The target is an FeS cluster biogenesis domain-containing protein from Gammaproteobacteria.

Target sequence: MITISPRAAEQIRFSAKQSNAENMSLRIAAKVAIDESIEYGLGFDEEKEGDLKFTIEGINILIAPSSAEHLHGAHLDFVELEPGNANFIFQNPNDPNYKPPKEDDEQE

Starting nanobody sequence: QVQLQESGGGLVQPGGSLRLSCAASGFTVGNNKMYWVRQAPEKGLEWVSTINPGDGDTYYKDSVKGRFTVSRDNAKNTLYLQMNSLKPEDAAQYYCAALIPHGFFPVNYRGQGTQVTVSS

Predicted starting complex, target first:
């Protein structure tokens, strides 16, 4: 199950207001490329047939079934890597660009 | 399919030098804001340096100015961090990061990191 930090949720709500998308849900997409890297998509969208639906930190989330297995255990945060410039980051154990703590995660 | 792979870390004596590399794929290094960040044990991520897209303006944390140089090679799609006059305080896992748009939102990507150890 994906998680979203409170700070990320606040930014998503702010962005929805700025984009006139407060009545829409956040679509999170993930696609595994041939080299096993993950391509993410993040945007506001309407529900489509077959979507998995979640409400997390007060945010309505849509995930297509094809994306869901690549987002299991992922965390969406909003972080300040450069001072004064906060932006989203995916912390996703399924992503080869992210490794959990030295001990491997307990899932397969 | 954004990938960032750091390399070039290792063990070095105080005063020594290392050059870190970050091989990127799935995006063009010169078209995106790129960062180096680091994390020492039991500490949060700390920003080290930025190189901006286009003109390639560079910025540094005060404690590394004059010792570290960020650069890029757009033909190799690679980001570098030249670290000179290394101090024990510089020991950390060093991460390459990129800010890349996905739909309406820019998203930070970070590599797996490379370890820099400074010991006498």
């Amino acid at each position: 199950m994906i998680t979203i930090s409170p700070r990320a949720a606040e930014q998503i709500r702010f962005s929805a207001k700025q984009s006139n998308a407060e009545n829409m849900s956040l679509r999170i997409a993930a696609k595994v490329a041939i080299d096993e890297s993950i391509e993410y998509g993040l945007g506001f969208d309407e529900e489509k047939e077959g979507d998995l639906k979640f409400t997390i930190e007060g945010i309505n989330i849509l995930i297509a079934p094809s994306s869901a297995e690549h987002l299991h255990g992922a965390h969406l945060d909003f972080v300040e890597l450069e001072p004064g410039n906060a932006n989203f980051i995916f912390q996703n154990p399924n992503d080869p660009n992210y490794k959990p703590p030295k001990e491997d995660d307990e899932q397969e | 399919q954004v990938q960032l792979q750091e390399s070039g870390g290792g063990l070095v004596q105080p005063g020594g030098s290392l050059r870190l590399s970050c091989a990127a794929s799935g995006f063009t290094v010169g078209n995106n804001k790129m960062y180096w960040v680091r994390q020492a044990p039991e500490k949060g991520l700390e920003w080290v340096s930025t190189i901006n897209p286009g003109d390639g303006d560079t910025y540094y944390k005060d404690s590394v100015k004059g010792r570290f140089t960020v650069s890029r090679d757009n033909a190799k799609n690679t980001l570098y961090l030249q670290m000179n006059s290394l101090k024990p305080e510089d020991a950390a896992q060093y991460y390459c990061a990129a800010l890349i748009p996905h739909g309406f939102f820019p998203v930070n990507y970070r590599g797996q990191g490379t370890q820099v150890t400074v010991s006498s």

All structures and outcomes here are computed predictions, and none has been tested by experiment.

The first mutant carries V107->L in the binder's CDR3 loop (numbering runs sequentially along each chain). V107 rests against the target's F88 and F90. The change leaves predicted binding about level with the starting design, which stays as the current lead. Leucine meets the same rings, while the binder's Q112 loses touch with target N97. This aromatic patch seems to accept either aliphatic side chain, with little to gain from an extra carbon.

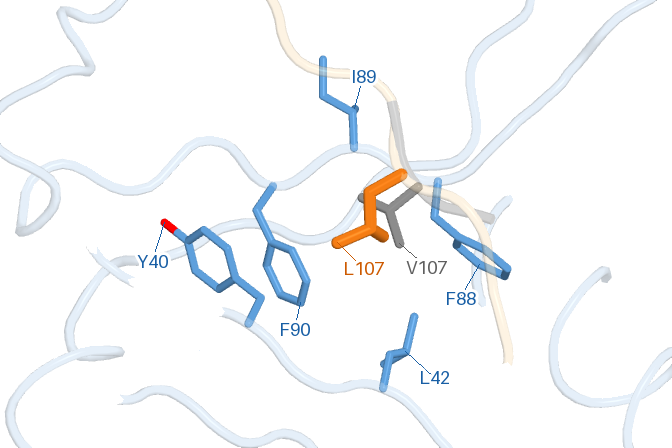
V107->L, with the old side chain in gray, the new one in orange, and target residues including F88 and F90 in blue. These views use one predicted model apiece and draw its polar contacts as dashes; the description keeps to bonds found in a majority of the models.

Y109->F removes the hydroxyl from a CDR3 tyrosine that leans on target Y40. The predicted effect is unfavorable, and the change is set aside. The mutant cannot be placed reliably on the target, so there are no contacts to explain why the hydroxyl matters in this particular sequence.

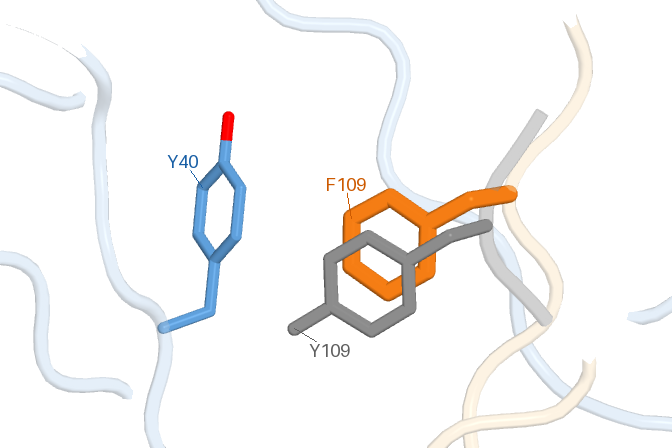
Y109->F beside target Y40.

F105->W enlarges a CDR3 ring that sits among the target's S15, L42, G43, F44 and F88. For this mutant, modelled binding probably deteriorates relative to the current lead. No dependable bound arrangement emerges. Tryptophan keeps the aromatic character, so a plausible reading is that its fused rings fit this largely hydrophobic pocket less well.

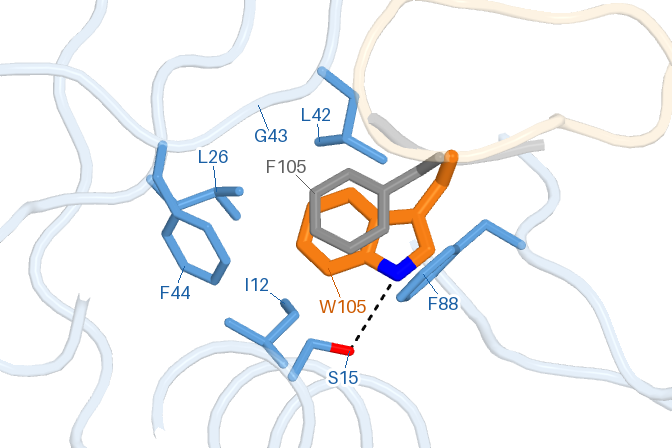
F105->W among target S15, L42, G43, F44 and F88.

H102->I replaces a CDR3 histidine that lies against target Y40 and hydrogen-bonds to its backbone. With this change, the predicted association improves greatly, and the mutant becomes the current lead. Isoleucine gives up the hydrogen bond but spreads over target Y40, G41 and L42, while the binder's Q1 leaves target A33. Burying a nonpolar side chain against this strand is probably worth more than a hydrogen bond that must compete with water.

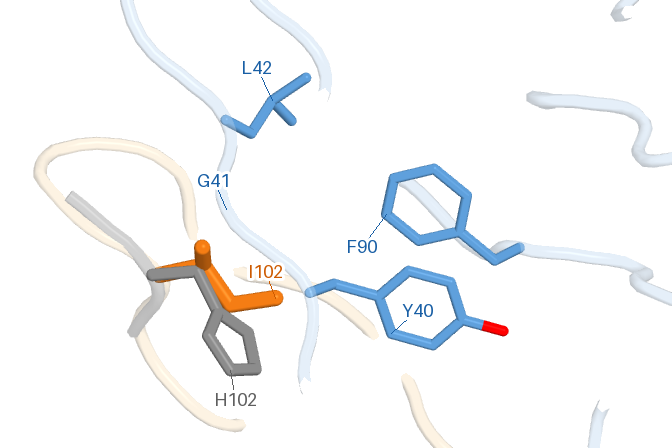
H102->I with target Y40, G41, L42 and F90.

N108->T alters a CDR3 residue whose side chain touches target L81 and I89 and whose backbone hydrogen-bonds to that of F88. It makes for a much worse predicted binder than the current lead. The backbone bond survives, but the I89 contact goes. Elsewhere, binder Y35 loses target L81, and binder Q1 regains A33. Threonine branches right beside the backbone, which may be awkward where the two chains pair so closely.

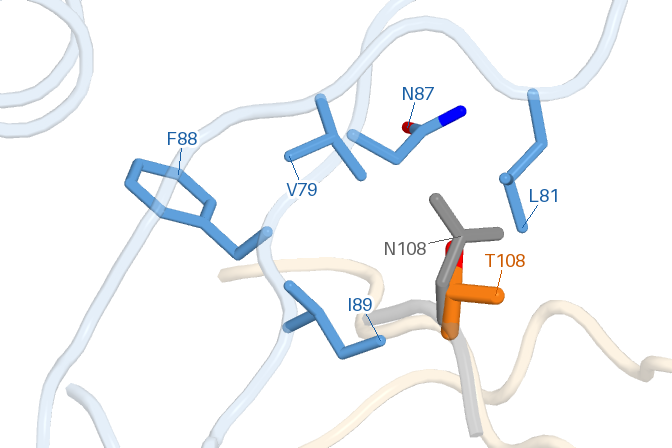
N108->T with target L81, N87, F88 and I89.

F105->D puts an acid in place of the binder ring held by target S15, L42, G43, F44 and F88. Predicted binding is sharply down against the current lead, and no trustworthy complex results. Aspartate would leave much of the pocket empty and bury a charge among nonpolar groups, either of which could account for the loss.

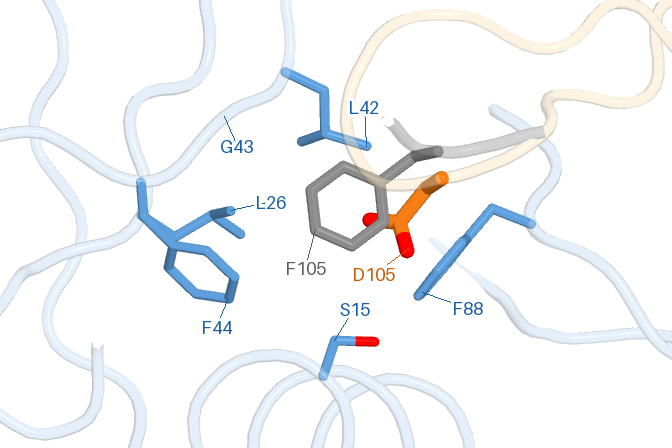
F105->D laid onto the earlier design's pose, with target L26, L42, F44 and F88.

P106->Y swaps a CDR3 proline that only grazes target N87 and F88 for a large aromatic residue. The computed effect is strongly unfavorable, and the binder's position becomes uncertain. Because proline restricts the backbone, it may hold its neighbors F105 and V107 in place, although tyrosine could also simply be too bulky here.

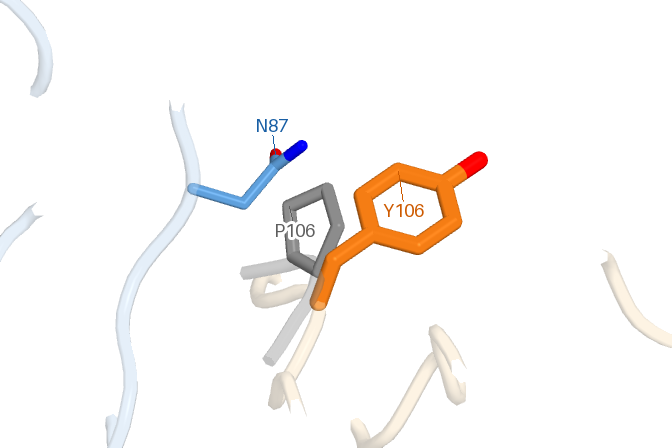
P106->Y superimposed on the earlier design's pose, near target N87.

A97->G removes a methyl group at the base of CDR3, where the alanine makes only marginal contact with target L81. For this mutant, binding is expected to deteriorate severely. It has no well-defined placement, and so faint a contact hardly explains the drop. Glycine may loosen the foot of the loop or leave a gap in the nanobody's own packing.

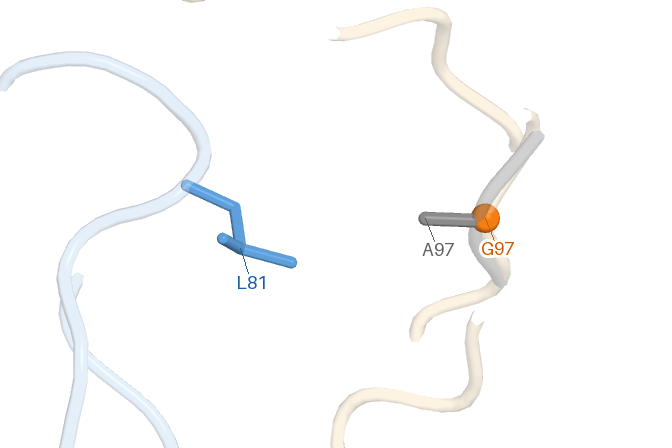
A97->G laid onto the earlier design's pose, near target L81.

N108->L exchanges the binder's asparagine, next to target L81 and I89, for a nonpolar residue of similar size. With it, the modelled association seems to weaken. Leucine keeps those contacts and the backbone bond to F88, and adds target N87. Binder V37 reaches L81 as binder Y35 loses it, and binder F104 gains a backbone bond to target L42 and contact with F44. These mostly added contacts do not explain the decline.

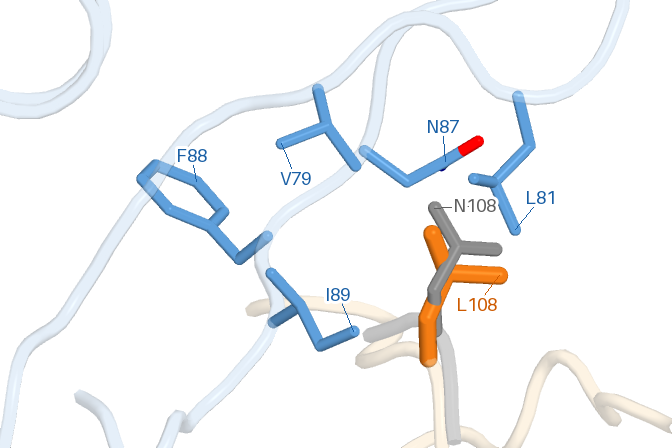
N108->L with target V79, L81, N87, F88 and I89.

N108->F puts an aromatic ring where the same asparagine meets target L81 and I89. This makes for a worse predicted binder than the current lead. The ring extends to target V79 and N87 and the backbone bond holds, but binder Y35 again parts from L81. Covering more surface apparently does not make up for losing the small polar amide.

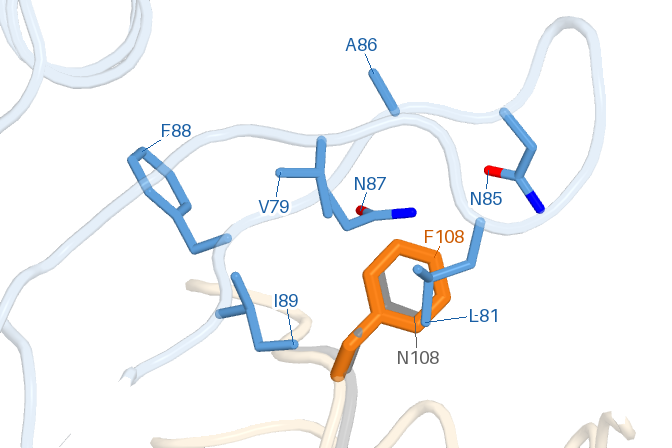
N108->F among target V79, L81, N87, F88 and I89.

N108->A trims that side chain beside target L81 and I89 to a methyl group. Computed binding is down against the current lead. Alanine keeps both contacts and the backbone bond. Farther off, binder T50 stops packing against target E82, binder Q1 trades a bond to S37 for contact with D35, and binder Q112 reaches K99. Since smaller, larger and branched replacements all fall short, asparagine may suit the local backbone shape or polarity.

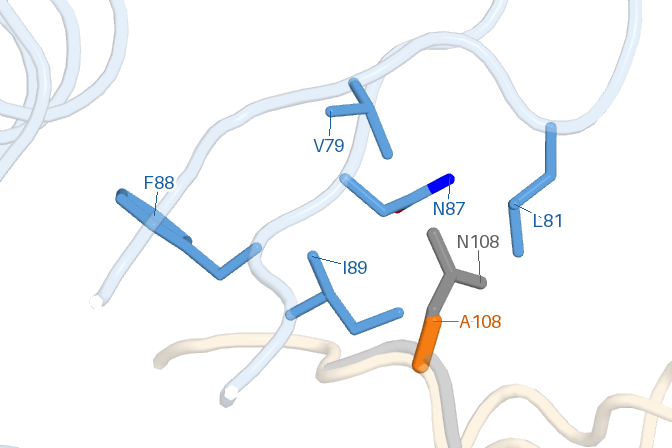
N108->A with target L81, F88 and I89.

G103->K adds a long, charged side chain at a CDR3 position with no persistent target contact. The prediction is strongly unfavorable, with no reliable docking. Lost contacts at this position cannot be the reason. Glycine can adopt backbone angles that other residues resist, so the loop may need it to turn between I102 and F105.

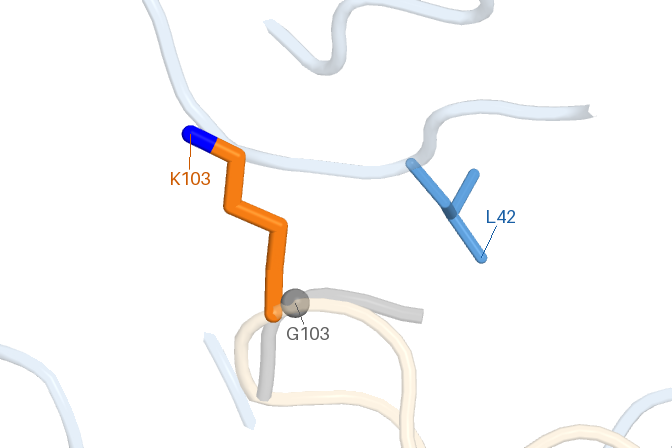
G103->K near target L42.

K33->Y replaces the CDR1 lysine that forms a salt bridge with target E82. For this mutant, predicted binding deteriorates by a wide margin, and the complex is left poorly defined. Tyrosine offers the glutamate no countercharge, which suggests that the salt bridge is an important anchor outside CDR3.

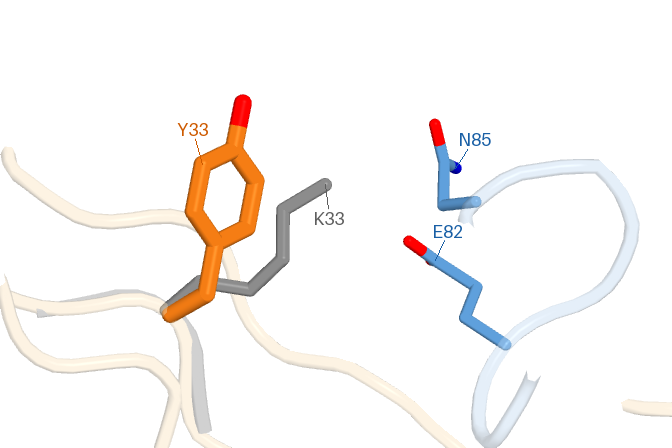
K33->Y overlaid on the earlier design's pose, with target E82 and N85.

I102->Q substitutes a polar amide for the binder isoleucine lying along target Y40, G41 and L42. With this change, the computed association seems to weaken drastically, and no convincing bound structure appears. Histidine and glutamine both trail isoleucine by far, supporting the idea that this stretch of the target prefers a nonpolar partner.

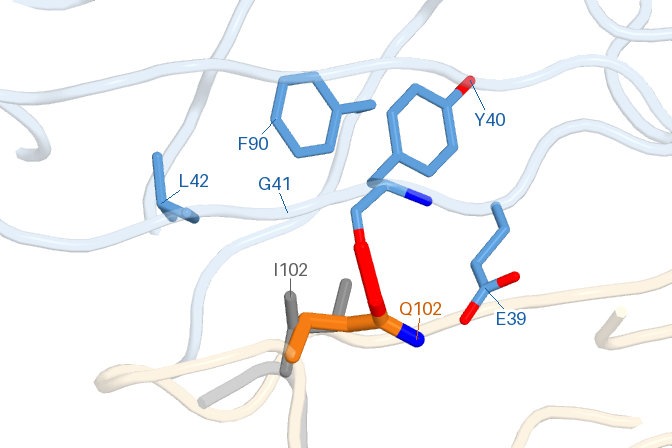
I102->Q with target Y40, G41, L42 and F90.

Y109->F is now made in the current lead, which carries I102 and still sets its tyrosine against target Y40. Here it makes for a better predicted binder, and the change is carried forward. Phenylalanine keeps the Y40 contact, and binder Q112 gains one with target K99. The same change was harmful alongside H102. Positions 102 and 109 both border Y40, so isoleucine may create surroundings that favor the less polar ring, though the contacts do not settle this.

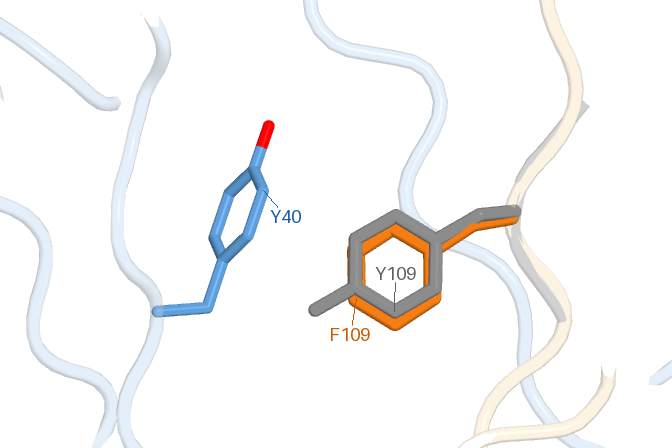
Y109->F next to target Y40.

F105->L puts a smaller, aliphatic residue in place of the binder ring, now surrounded by target S15, L26, L42, F44 and F88. Predicted binding falls far below that of the current lead, and the mutant finds no clear seat on the target. Hydrophobicity alone appears insufficient. Taken with tryptophan and aspartate, leucine points to a pocket matched to the size and flat shape of phenylalanine.

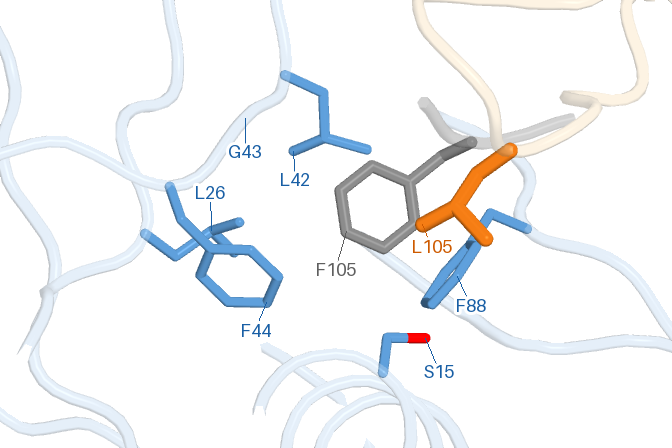
F105->L laid onto the earlier design's pose, among target S15, L26, L42, F44 and F88.

Y35->F takes the hydroxyl off a CDR1 tyrosine that touches target E82. There is essentially no predicted effect, so the current lead keeps its tyrosine. The new ring contacts target L81 instead, and binder N108 gains a hydrogen bond to the backbone of target N87. The hydroxyl seems dispensable, or these small adjustments offset its loss.

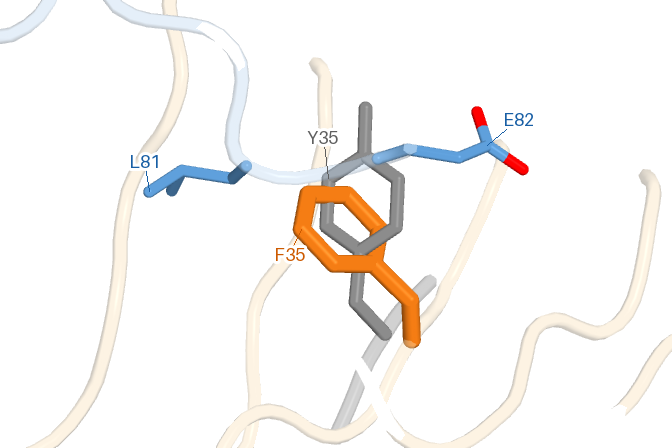
Y35->F with target L81 and E82.

F104->I replaces a CDR3 ring that merely brushes target L42. For this mutant, modelled binding probably improves, and it becomes the current lead. Isoleucine settles against target F44, which also lines the pocket for binder F105. The compact, branched side chain seems to fit a nonpolar surface that the ring left largely unused.

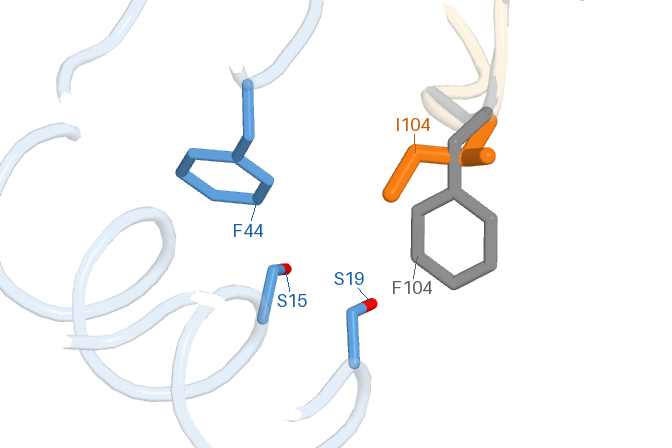
F104->I with target S15, S19 and F44.

T50->Y enlarges a CDR2 threonine that both touches target E82 and hydrogen-bonds to it. This makes for a far worse predicted binder, and the current lead stands. Tyrosine still contacts E82, but the hydrogen bond is gone. Its hydroxyl sits much farther from the backbone and probably overshoots the spot where threonine meets the carboxylate.

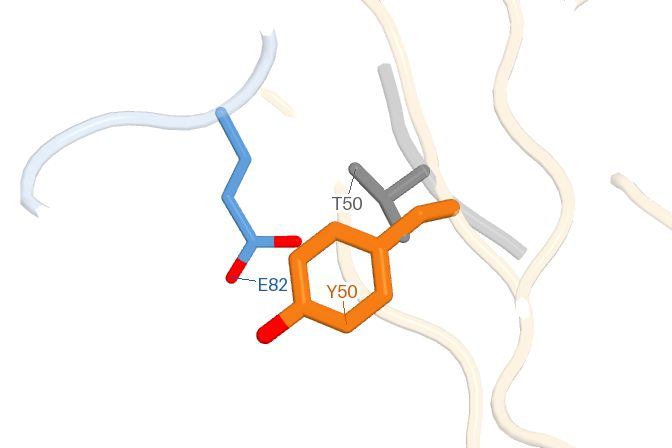
T50->Y beside target E82.

The best design overall combines H102->I, F104->I and Y109->F, and is predicted to bind far better than the starting nanobody.

Final sequence: QVQLQESGGGLVQPGGSLRLSCAASGFTVGNNKMYWVRQAPEKGLEWVSTINPGDGDTYYKDSVKGRFTVSRDNAKNTLYLQMNSLKPEDAAQYYCAALIPIGIFPVNFRGQGTQVTVSS

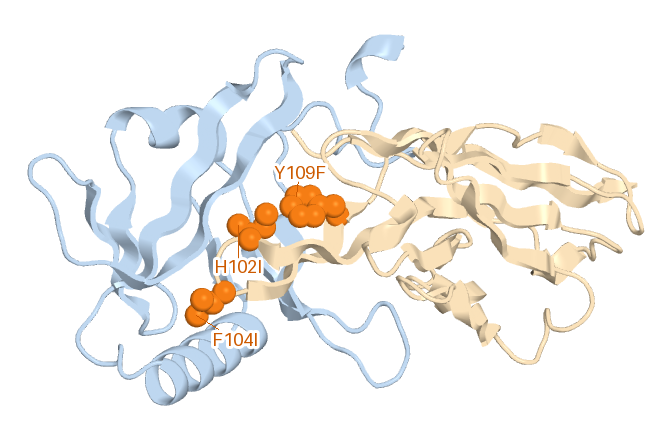
The whole final complex, with the target in pale blue, the binder in pale orange, and the side chains that differ from the start as orange spheres.

The predictions favor a binder whose CDR3 lays well-fitted nonpolar side chains across the target's strands. At the center is phenylalanine at 105, in the pocket formed by target S15, L26, L42, F44 and F88. Isoleucine at 102 covers target G41 and L42, isoleucine at 104 meets F44, and either valine or leucine at 107 serves against F88 and F90. An aromatic ring at 109 faces target Y40, with phenylalanine preferred once I102 is present. Position 108 pairs its backbone with target F88 and does best as asparagine among the residues tried.

Around target E82, the favored chemistry is polar: binder K33 supplies a salt bridge and T50 a hydrogen bond from a short side chain, while position 35 accepts tyrosine or phenylalanine. The binder's framework also takes part, including W47 against target L81, E82 and P83, but its preferences are untested.

The predictions argue against polar residues at binder position 102, larger, smaller or charged replacements for F105, and bulky rings in place of K33 or T50. They also favor keeping A97, G103 and P106, which make little contact themselves but probably give CDR3 its shape.